Designing an antibody Fv against rice ORR42

The starting design is an antibody Fv that sits across two helices, and the loops that follow them, on the two-component response regulator ORR42 from Oryza sativa subsp. japonica. The heavy chain covers the helices and the light chain meets the loops. All structures and binding outcomes here are computed, and none has been measured.

Target sequence: MAFQTQGSNLRALLVEDIKVNRMILSQMLRKFQVETTVVQNGKEAVELFLGGETFDIVLTDNLMPIMTGPEAISKIRAMGATDVMIVGVSVDANSMEEFKDAGADLCVPKLKLEILEHILQETRSKKNKSSA

Starting design: VH: QVQLVQSGAEVKKPGSSVKVSCKASGGTFSVAVTHWVRQAPGQGLEWMGIISTASGKPYYNQRFKGRVTITADESTSTAYMELSSLRSEDTAVYYCARISLDDESLKLRHVWGQGTLVTVSS VL: DIVMTQTPLSLSVTPGQPASISCRSSQSLLRSNGKNRLHWYLQKPGQSPQLLIYEASKRASGVPDRFSGSGSGTDFTLKISRVEAEDVGVYYCMQTSRRPYTFGQGTKLEIK

Co-folded model of the target and the binder:
Amino acid sequence: MAFQTQGSNLRALLVEDIKVNRMILSQMLRKFQVETTVVQNGKEAVELFLGGETFDIVLTDNLMPIMTGPEAISKIRAMGATDVMIVGVSVDANSMEEFKDAGADLCVPKLKLEILEHILQETRSKKNKSSA
Amino acid sequence: QVQLVQSGAEVKKPGSSVKVSCKASGGTFSVAVTHWVRQAPGQGLEWMGIISTASGKPYYNQRFKGRVTITADESTSTAYMELSSLRSEDTAVYYCARISLDDESLKLRHVWGQGTLVTVSS
Amino acid sequence: DIVMTQTPLSLSVTPGQPASISCRSSQSLLRSNGKNRLHWYLQKPGQSPQLLIYEASKRASGVPDRFSGSGSGTDFTLKISRVEAEDVGVYYCMQTSRRPYTFGQGTKLEIK
């Protein structure tokens, strides 16, 4: 087959330092048929991009050991990854500004199922237009 | 500015193992990945695998059937490639190639090591 | 695995003349982000490979503008507008679209 069908699985990168959160969030993403790669800090995330991996969406916390979410986003954008949807997760207003300055598309206080579903629908729509 | 220095040439007997080191020096980098590539005499380039120092997780070309092990020691900025159960066909120059992001300029740096000749002969 | 096929395998060029090297992949190297994961390397005699062109058409730092890359999907071309003595060596295309990453067979460029 020379063509892929619409609705192929999204590829997500989940950047989360807390093990329980990694497990819960990756299971939520799996329910929406999202292929998820999970890493524990910003350095791991940046090195996936540096090694040639691509993702449709990145979901990241702010404060993590080794490298923060905003630091990682800024490096990812500097490498020319401008088409990936990047979502920062933080309840803190200063963190939300840091995410925006680093190049995140969205910043949300919590990833609840309803919010995640909406973000994924927008990401899928954006990907389908790029594929057309 | 950034240089990769590999360990010296080695002569090995069939069935033994070799471990080649690749040390990065110069420049300041918080992120990098290292590829390993080999070249048999008079032949082309063959990709062996890649490692992220942050995760320590390698990805291998399956052509080597579990004979290759790639590791990294972040504290010394050194990557390693070990090839086991050596055969005469493994005689080659082994290269490391590092891609890093400069912390100050945010520019990508692509650097290759000088190569390490491994000769496998009885 | 993605097979990378280069043509020609050998070139002999008079200095100052143009040269063109073709690279064809068995699968599309165009990723969903619009980037072609195709790169060109030069290995000069006795040296390690060095990056010339990345993402099909972007010159690496320090590479002269007489080198250019073009193409998309499965067909790619490296051109040297005016060959100089220092351009002697073996040229390789490489794909990083799908692991394992693979190289073309190489094109040896010599001076007549």
């Amino acid at each position: 087959m020379a063509f892929q069908t619409q609705g192929s699985n999204l590829r997500a990168l989940l950047v989360e330092d807390i093990k329980v959160n990694r497990m819960i969030l990756s299971q939520m993403l799996r329910k929406f048929q999202v292929e998820t790669t999970v890493v524990q800090n910003g350095k791991e995330a940046v090195e996936l991009f540096l090694g040639g991996e691509t993702f449709d969406i990145v979901l990241t916390d702010n404060l993590m050991p080794i490298m923060t979410g905003p630091e990682a986003i800024s490096k990812i954008r500097a490498m020319g990854a401008t088409d990936v949807m990047i979502v920062g997760v933080s309840v803190d207003a200063n963190s939300m500004e840091e995410f925006k300055d680093a190049g995140a598309d969205l910043c949300v206080p919590k990833l609840k199922l309803e919010i995640l579903e909406h973000i994924l629908q927008e990401t899928r729509s954006k990907k389908n237009k790029s594929s057309a | 500015q950034v240089q990769l220095v590999q360990s010296g040439a080695e002569v090995k007997k069939p069935g033994s193992s070799v471990k080649v080191s690749c040390k990065a020096s110069g420049g300041t980098f918080s992120v990098a990945v290292t590829h390993w590539v080999r070249q048999a005499p008079g032949q082309g380039l063959e990709w062996m695998g890649i490692i992220s120092t942050a995760s320590g997780k390698p990805y291998y070309n399956q052509r080597f059937k579990g004979r290759v092990t790639i590791t990294a020691d972040e504290s010394t900025s050194t990557a390693y490639m070990e090839l086991s159960s050596l055969r005469s066909e493994d005689t080659a120059v082994y290269y490391c190639a590092r891609i890093s992001l400069d912390d100050e300029s945010l520019k990508l740096r692509h650097v290759w090591g000088q190569g390490t000749l491994v000769t496998v002969s009885s | 695995d993605i097979v990378m096929t280069q043509t020609p395998l050998s070139l002999s060029v008079t200095p100052g003349q143009p040269a063109s090297i073709s690279c064809r992949s068995s699968q599309s190297l165009l990723r969903s982000n619009g980037k072609n994961r195709l790169h060109w390397y030069l290995q000069k005699p006795g040296q390690s490979p060095q990056l010339l062109i990345y993402e099909a058409s972007k010159r690496a730092s320090g590479v002269p503008d007489r080198f250019s890359g073009s193409g998309s999907g499965t067909d790619f071309t490296l051109k040297i507008s005016r060959v100089e003595a220092e351009d002697v060596g073996v040229y390789y295309c490489m794909q990083t679209s799908r692991r394992p990453y693979t190289f073309g067979q190489g094109t040896k460029l010599e001076i007549k």

Numbering is sequential along each chain, not by an antibody scheme. Antibody residues are labelled heavy or light, and unlabelled residues belong to the target.

At the start, the target's Glu47 takes hydrogen bonds from heavy Ala32, Ser52, Thr53 and Ala54, while heavy Val31, Val33 and Ile99 gather around the target's Leu50. Salt bridges join heavy Glu74 to Lys43 and heavy Asp103 to Lys75. On the loops, light Arg99 pairs with Glu53, light Arg31 hydrogen-bonds to Thr54, and light Tyr101 and light Lys35 reach the backbones of Gly51 and Gly80, respectively.

Trial 1 is heavy F29S/S52L/T53L. In simulations of the complex, this variant is predicted to bind more favorably than the starting design, and it becomes the running best. The hydroxyls of heavy Ser52 and Thr53 are gone, along with their hydrogen bonds to Glu47. Heavy Leu52 lies against that glutamate instead, and heavy Leu53 only grazes it. Glu47 also loses its bond to heavy Ala32 but gains bonds from the backbone and side chain of heavy Ser55. Heavy position 29 has no lasting contact in either form. A plausible reading is that leucine adds nonpolar packing while the carboxylate stays satisfied, though no mutation is tested alone.

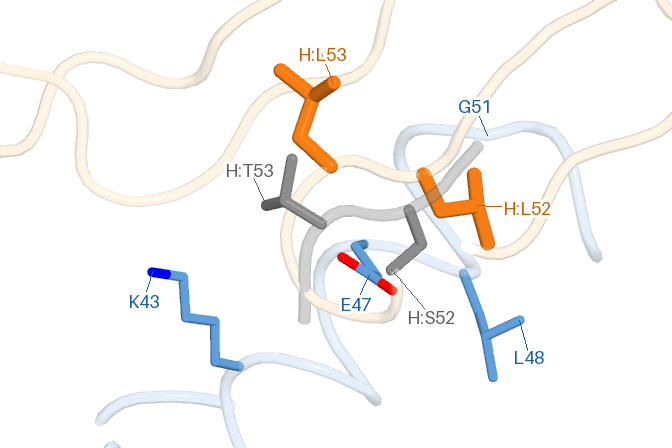
Heavy S52L/T53L beside Lys43, Glu47, Leu48 and Gly51, with old side chains gray, new ones orange and target residues blue. Here and below, any dashes link polar atoms that lie close in one sampled model; some don't hold up in repeat predictions, and the text doesn't count them.

Trial 2 is heavy A54V/light S32H/light N33Q. With these in place, the target is predicted to be engaged about as well as by the running best, which stays unchanged. Heavy Val54 keeps the alanine's contacts and adds packing against Glu47. Light His32 and Gln33 replace glancing contacts with hydrogen bonds to the Phe55 backbone, and the histidine also bonds to Arg11. Meanwhile, heavy Ser30 loses its bond to Lys43 and light Lys35 its packing against Gly80, so gains and losses may cancel.

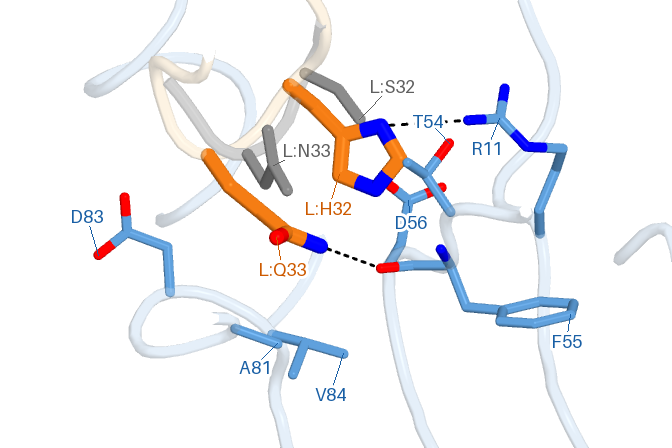
Light S32H/N33Q with target residues including Arg11, Thr54, Phe55, Asp56 and Asp83.

Trial 3, heavy I99V/light R31Q/light R99M, behaves in the model as a binder roughly equivalent to the running best and is not kept. Heavy Val99 still reaches Leu50 despite being shorter. Light Met99 gives up the salt bridge to Glu53. Light Gln31 loses the hydrogen bond to Thr54, but it also removes a positive charge from near Arg11. That relief, with some new packing against Glu47 and Asp83, may offset the lost polar contacts.

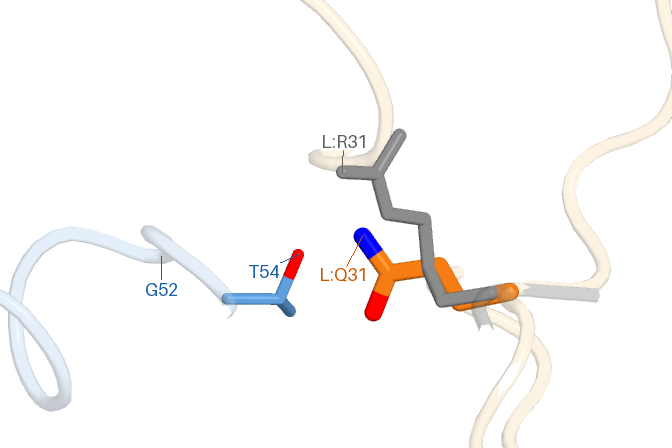
Light R31Q beside the target's Gly52 and Thr54.

Trial 4, heavy A32W/light N33Y, is expected to bind less strongly than the running best and is dropped. Light Tyr33 spreads over Thr54, Ala81, Asp83 and Val84 and bonds to the Phe55 backbone, where the asparagine only skims the surface. Heavy Trp32 adds much bulk for little contact. Nearby, heavy Val31 comes off Leu50 and the heavy Ser55 hydroxyl releases Glu47. Disturbance at the helix may outweigh the new contact on the loops.

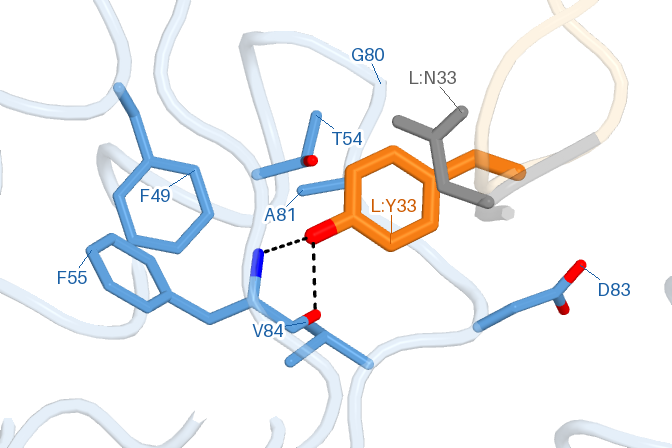
Light N33Y among target residues including Thr54, Phe55, Ala81, Asp83 and Val84.

Trial 5 is heavy K57R/S105T. If these mutations are made, binding is predicted to be better, and both enter the running best. Heavy Lys57 has no stable partner, whereas heavy Arg57 hydrogen-bonds to the backbone of Val38, in a target strand. Its long side chain and guanidinium group suit reaching a backbone carbonyl. Heavy position 105 stays clear of the target. Light Ser32 gains a bond to Asp83 and light Asn33 one to Gly80, while heavy Leu108 leaves Met79 and light Arg31 loses both its Thr54 bond and its closeness to Arg11. The strand contact is a reasonable explanation, but it is not isolated.

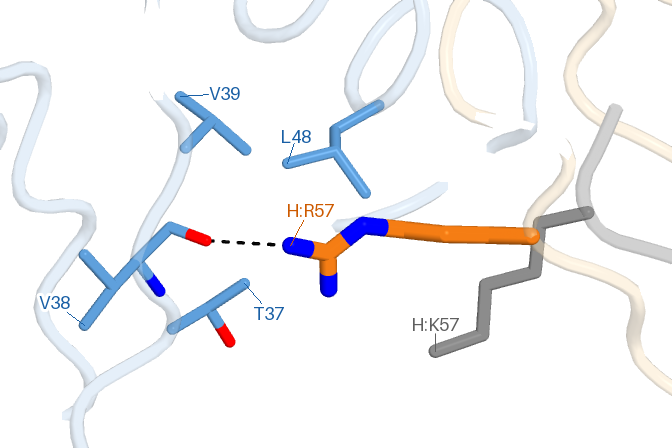
Heavy K57R beside the target's Thr37, Val38, Val39 and Leu48.

Trial 6 is light R37M/R98Q. The simulated complex is predicted to be more favorable than that of the running best, so both mutations are carried forward. Light Arg37 only brushes Gly52, and light Met37 makes no lasting contact, nor does either residue at light position 98. The contacts do not explain this gain. Removing two positive charges might help indirectly, but that is conjecture.

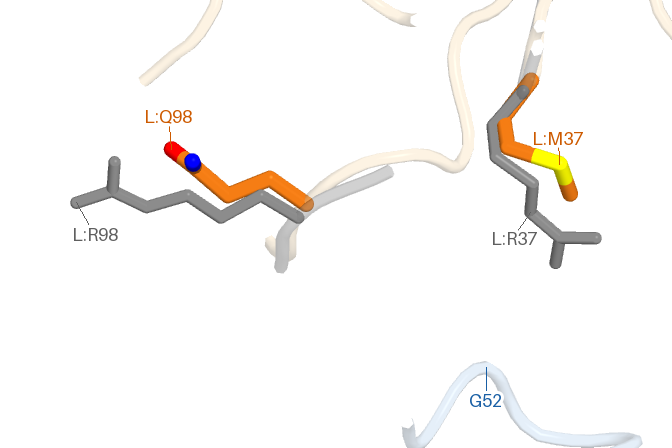
Light R37M/R98Q with the target's Gly52.

Trial 7 is heavy A32L/S55R. With this pair in place, modelled engagement is far worse than for the running best, which stands. Heavy Ser55 rests against Glu44 and holds Glu47 through both backbone and hydroxyl, while heavy Ala32 sits at the edge of Glu47 and Leu50. The variant cannot be placed reliably, so its contacts are unknown. Larger side chains may not fit at one or both sites.

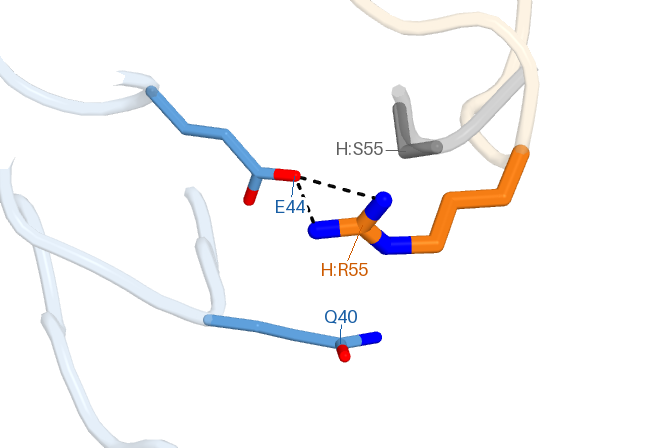
Heavy S55R near the target's Gln40 and Glu44, with the old binder laid onto the new pose.

Trial 8, heavy A32I/heavy S100M/light K35N, behaves computationally as a weaker binder than the running best and is set aside. All three positions make only marginal contact before and after, the heavy ones near Leu50 and the light one near Gly80. Heavy Val31 trades packing against Lys43 for Leu50, and heavy Ser30 and Leu108 regain contacts. These changes offer no clear reason for the loss, although heavy Ala32 is again enlarged.

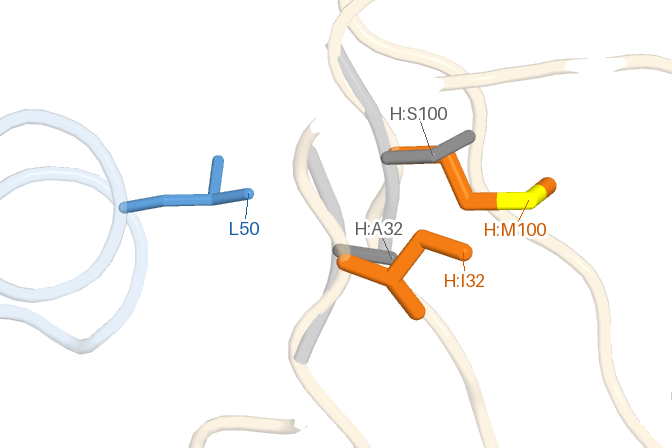
Heavy A32I/S100M beside the target's Leu50.

Trial 9, heavy L52S/light R31H, is predicted to bind far less strongly than the running best and is discarded. The restored heavy Ser52 hydrogen-bonds to Glu47, as does heavy Ala32 once more. However, the leucine's packing against Leu48 disappears, and heavy Leu53 and Ser55 lose their bonds to Glu47. Light His31 hardly reaches Thr54 and lacks the arginine's bond to the Gly52 backbone. This partly reverses trial 1 and suggests that leucine supports a better arrangement around Glu47, though the histidine may share the blame.

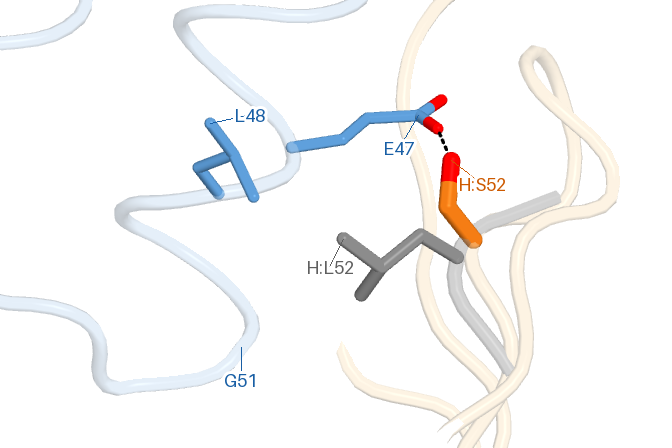
Heavy L52S beside the target's Glu47, Leu48 and Gly51.

Trial 10 is heavy L52R/light L30P/light R31H. If these are made, binding is expected to be far poorer, so the running best holds. No dependable pose emerges. The mutations remove the heavy Leu52 that lies on Glu47 and Leu48 and the light Arg31 that meets Gly52 and Thr54. Arginine might seem a natural partner for Glu47, but it may be too long and polar for this spot. Light Leu30 has no regular contact, yet proline there could reshape its loop.

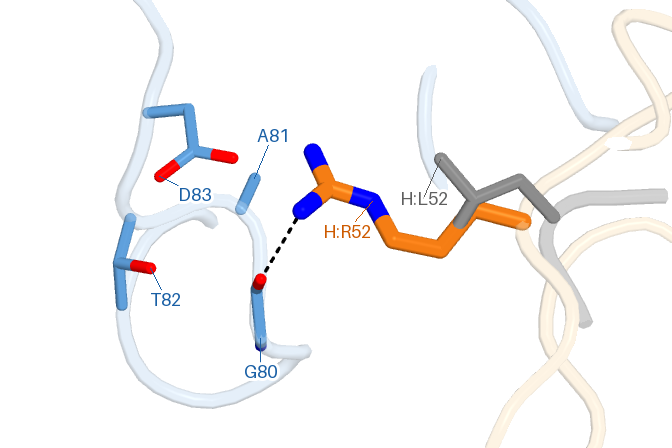
Heavy L52R near the target's Gly80, Ala81, Thr82 and Asp83, with the old binder laid onto the new pose.

Trial 11 is light N33S/R99H/Y101E. In simulations it is predicted to bind less favorably than the running best, and it is not kept. Light Ser33 exchanges a bond to Gly80 for one to Asp83. Light His99 loses the Glu53 salt bridge, and neither it nor light Glu101 keeps the earlier hydrogen bond to the Gly51 backbone. Heavy Tyr59 picks up contact with Met1. Since trial 3 gives up light Arg99 at no net predicted cost, the lost hold on Gly51 may matter more than the salt bridge.

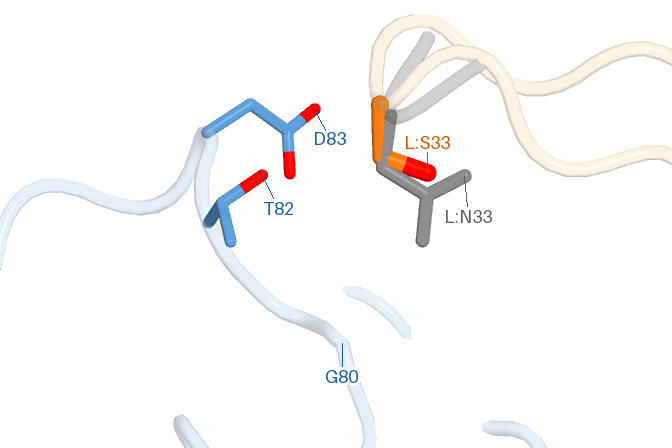
Light N33S beside the target's Gly80, Thr82 and Asp83.

Trial 12 is heavy V33F/heavy L101I/light K35Q. With these in place, the modelled target is engaged far worse than by the running best, and the variant is dropped. Beforehand, heavy Val33 touches Leu50, heavy Leu101 lies against Lys75 and Met79, and light Lys35 is peripheral. The new pose is too uncertain to assign contacts. An aromatic ring or a shifted branch point could spoil closely fitted nonpolar packing.

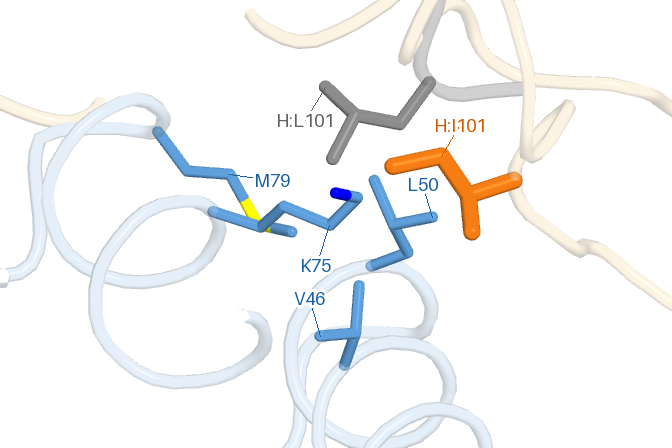
Heavy L101I with the target's Val46, Leu50, Lys75 and Met79.

Trial 13, heavy A32R/L52N/R57S, behaves in the model as a severely compromised binder, leaving the running best unchanged. It has no trustworthy pose. It enlarges heavy Ala32, puts a polar amide where leucine covers Glu47 and Leu48, and removes the arginine that reaches Val38. Any of these could contribute.

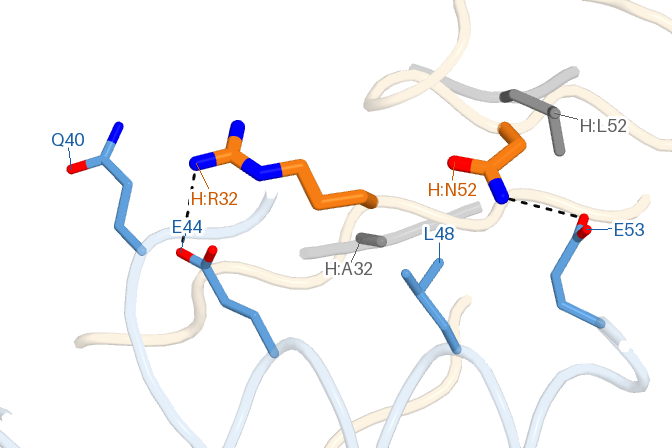
Heavy A32R/L52N near the target's Gln40, Glu44, Leu48 and Glu53, with the old binder laid onto the new pose.

Trial 14, heavy S55Y/R57N/L101D, is predicted to bind far less strongly than the running best and is not kept. Its placement is also unresolved, so only the old contacts offer clues. Tyrosine probably cannot copy the close approach of serine to Glu47, and asparagine may fall short of Val38. Aspartate could in principle pair with Lys75, but it would put a charge where leucine covers Met79.

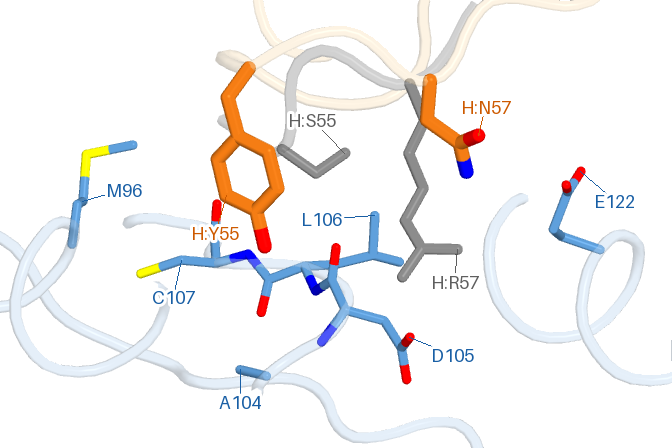
Heavy S55Y/R57N near target residues including Met96, Asp105 and Glu122, with the old binder laid onto the new pose.

The overall best is the design from trial 6, carrying heavy F29S/S52L/T53L/K57R/S105T and light R37M/R98Q. It is predicted to bind far better than the start, and its interface is modelled with confidence.

Final design: VH: QVQLVQSGAEVKKPGSSVKVSCKASGGTSSVAVTHWVRQAPGQGLEWMGIILLASGRPYYNQRFKGRVTITADESTSTAYMELSSLRSEDTAVYYCARISLDDETLKLRHVWGQGTLVTVSS VL: DIVMTQTPLSLSVTPGQPASISCRSSQSLLRSNGKNMLHWYLQKPGQSPQLLIYEASKRASGVPDRFSGSGSGTDFTLKISRVEAEDVGVYYCMQTSQRPYTFGQGTKLEIK

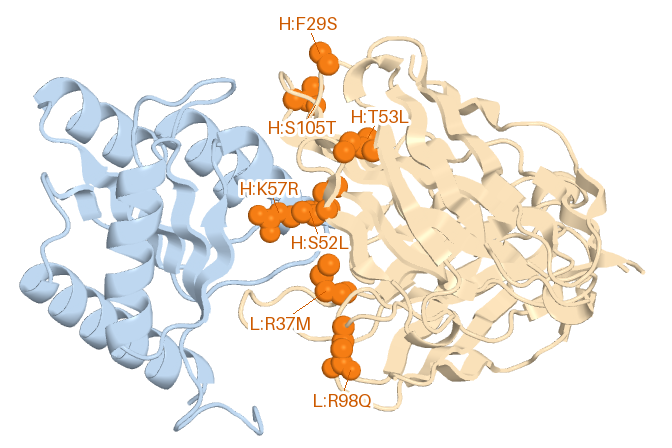
The whole final complex, with the target pale blue, the binder pale orange and side chains that differ from the start as orange spheres.

The predictions favor a binder that surrounds Glu47 with both packing and neutral hydrogen-bond donors: leucine at heavy 52, backbone donors at heavy 53 to 55, and a small serine at heavy 55. Aliphatic side chains at heavy 31, 33, 99, 101 and 106 cover the helical surface around Val46, Leu50, Ala78 and Met79, while heavy Glu74 and Asp103 meet the target's Lys43 and Lys75. Long donors reach exposed target backbone, with heavy Arg57 at Val38, light Arg31 at Gly52, and light Arg99 and light Tyr101 at Gly51. Neutral residues at light 37 and 98 are favored as a pair, for no evident contact reason.

The predictions argue against enlarging heavy Ala32, Val33 or Ser55, making heavy 52 polar, replacing heavy Leu101, or giving up the bonds to Gly51. Each warning rests on combined mutations, with the most repeated evidence at heavy 32 and 52. Variants with extra contact from larger residues at light 32 or 33 show no net predicted gain, so preserving the fit around Glu47 and Leu50 appears to come first.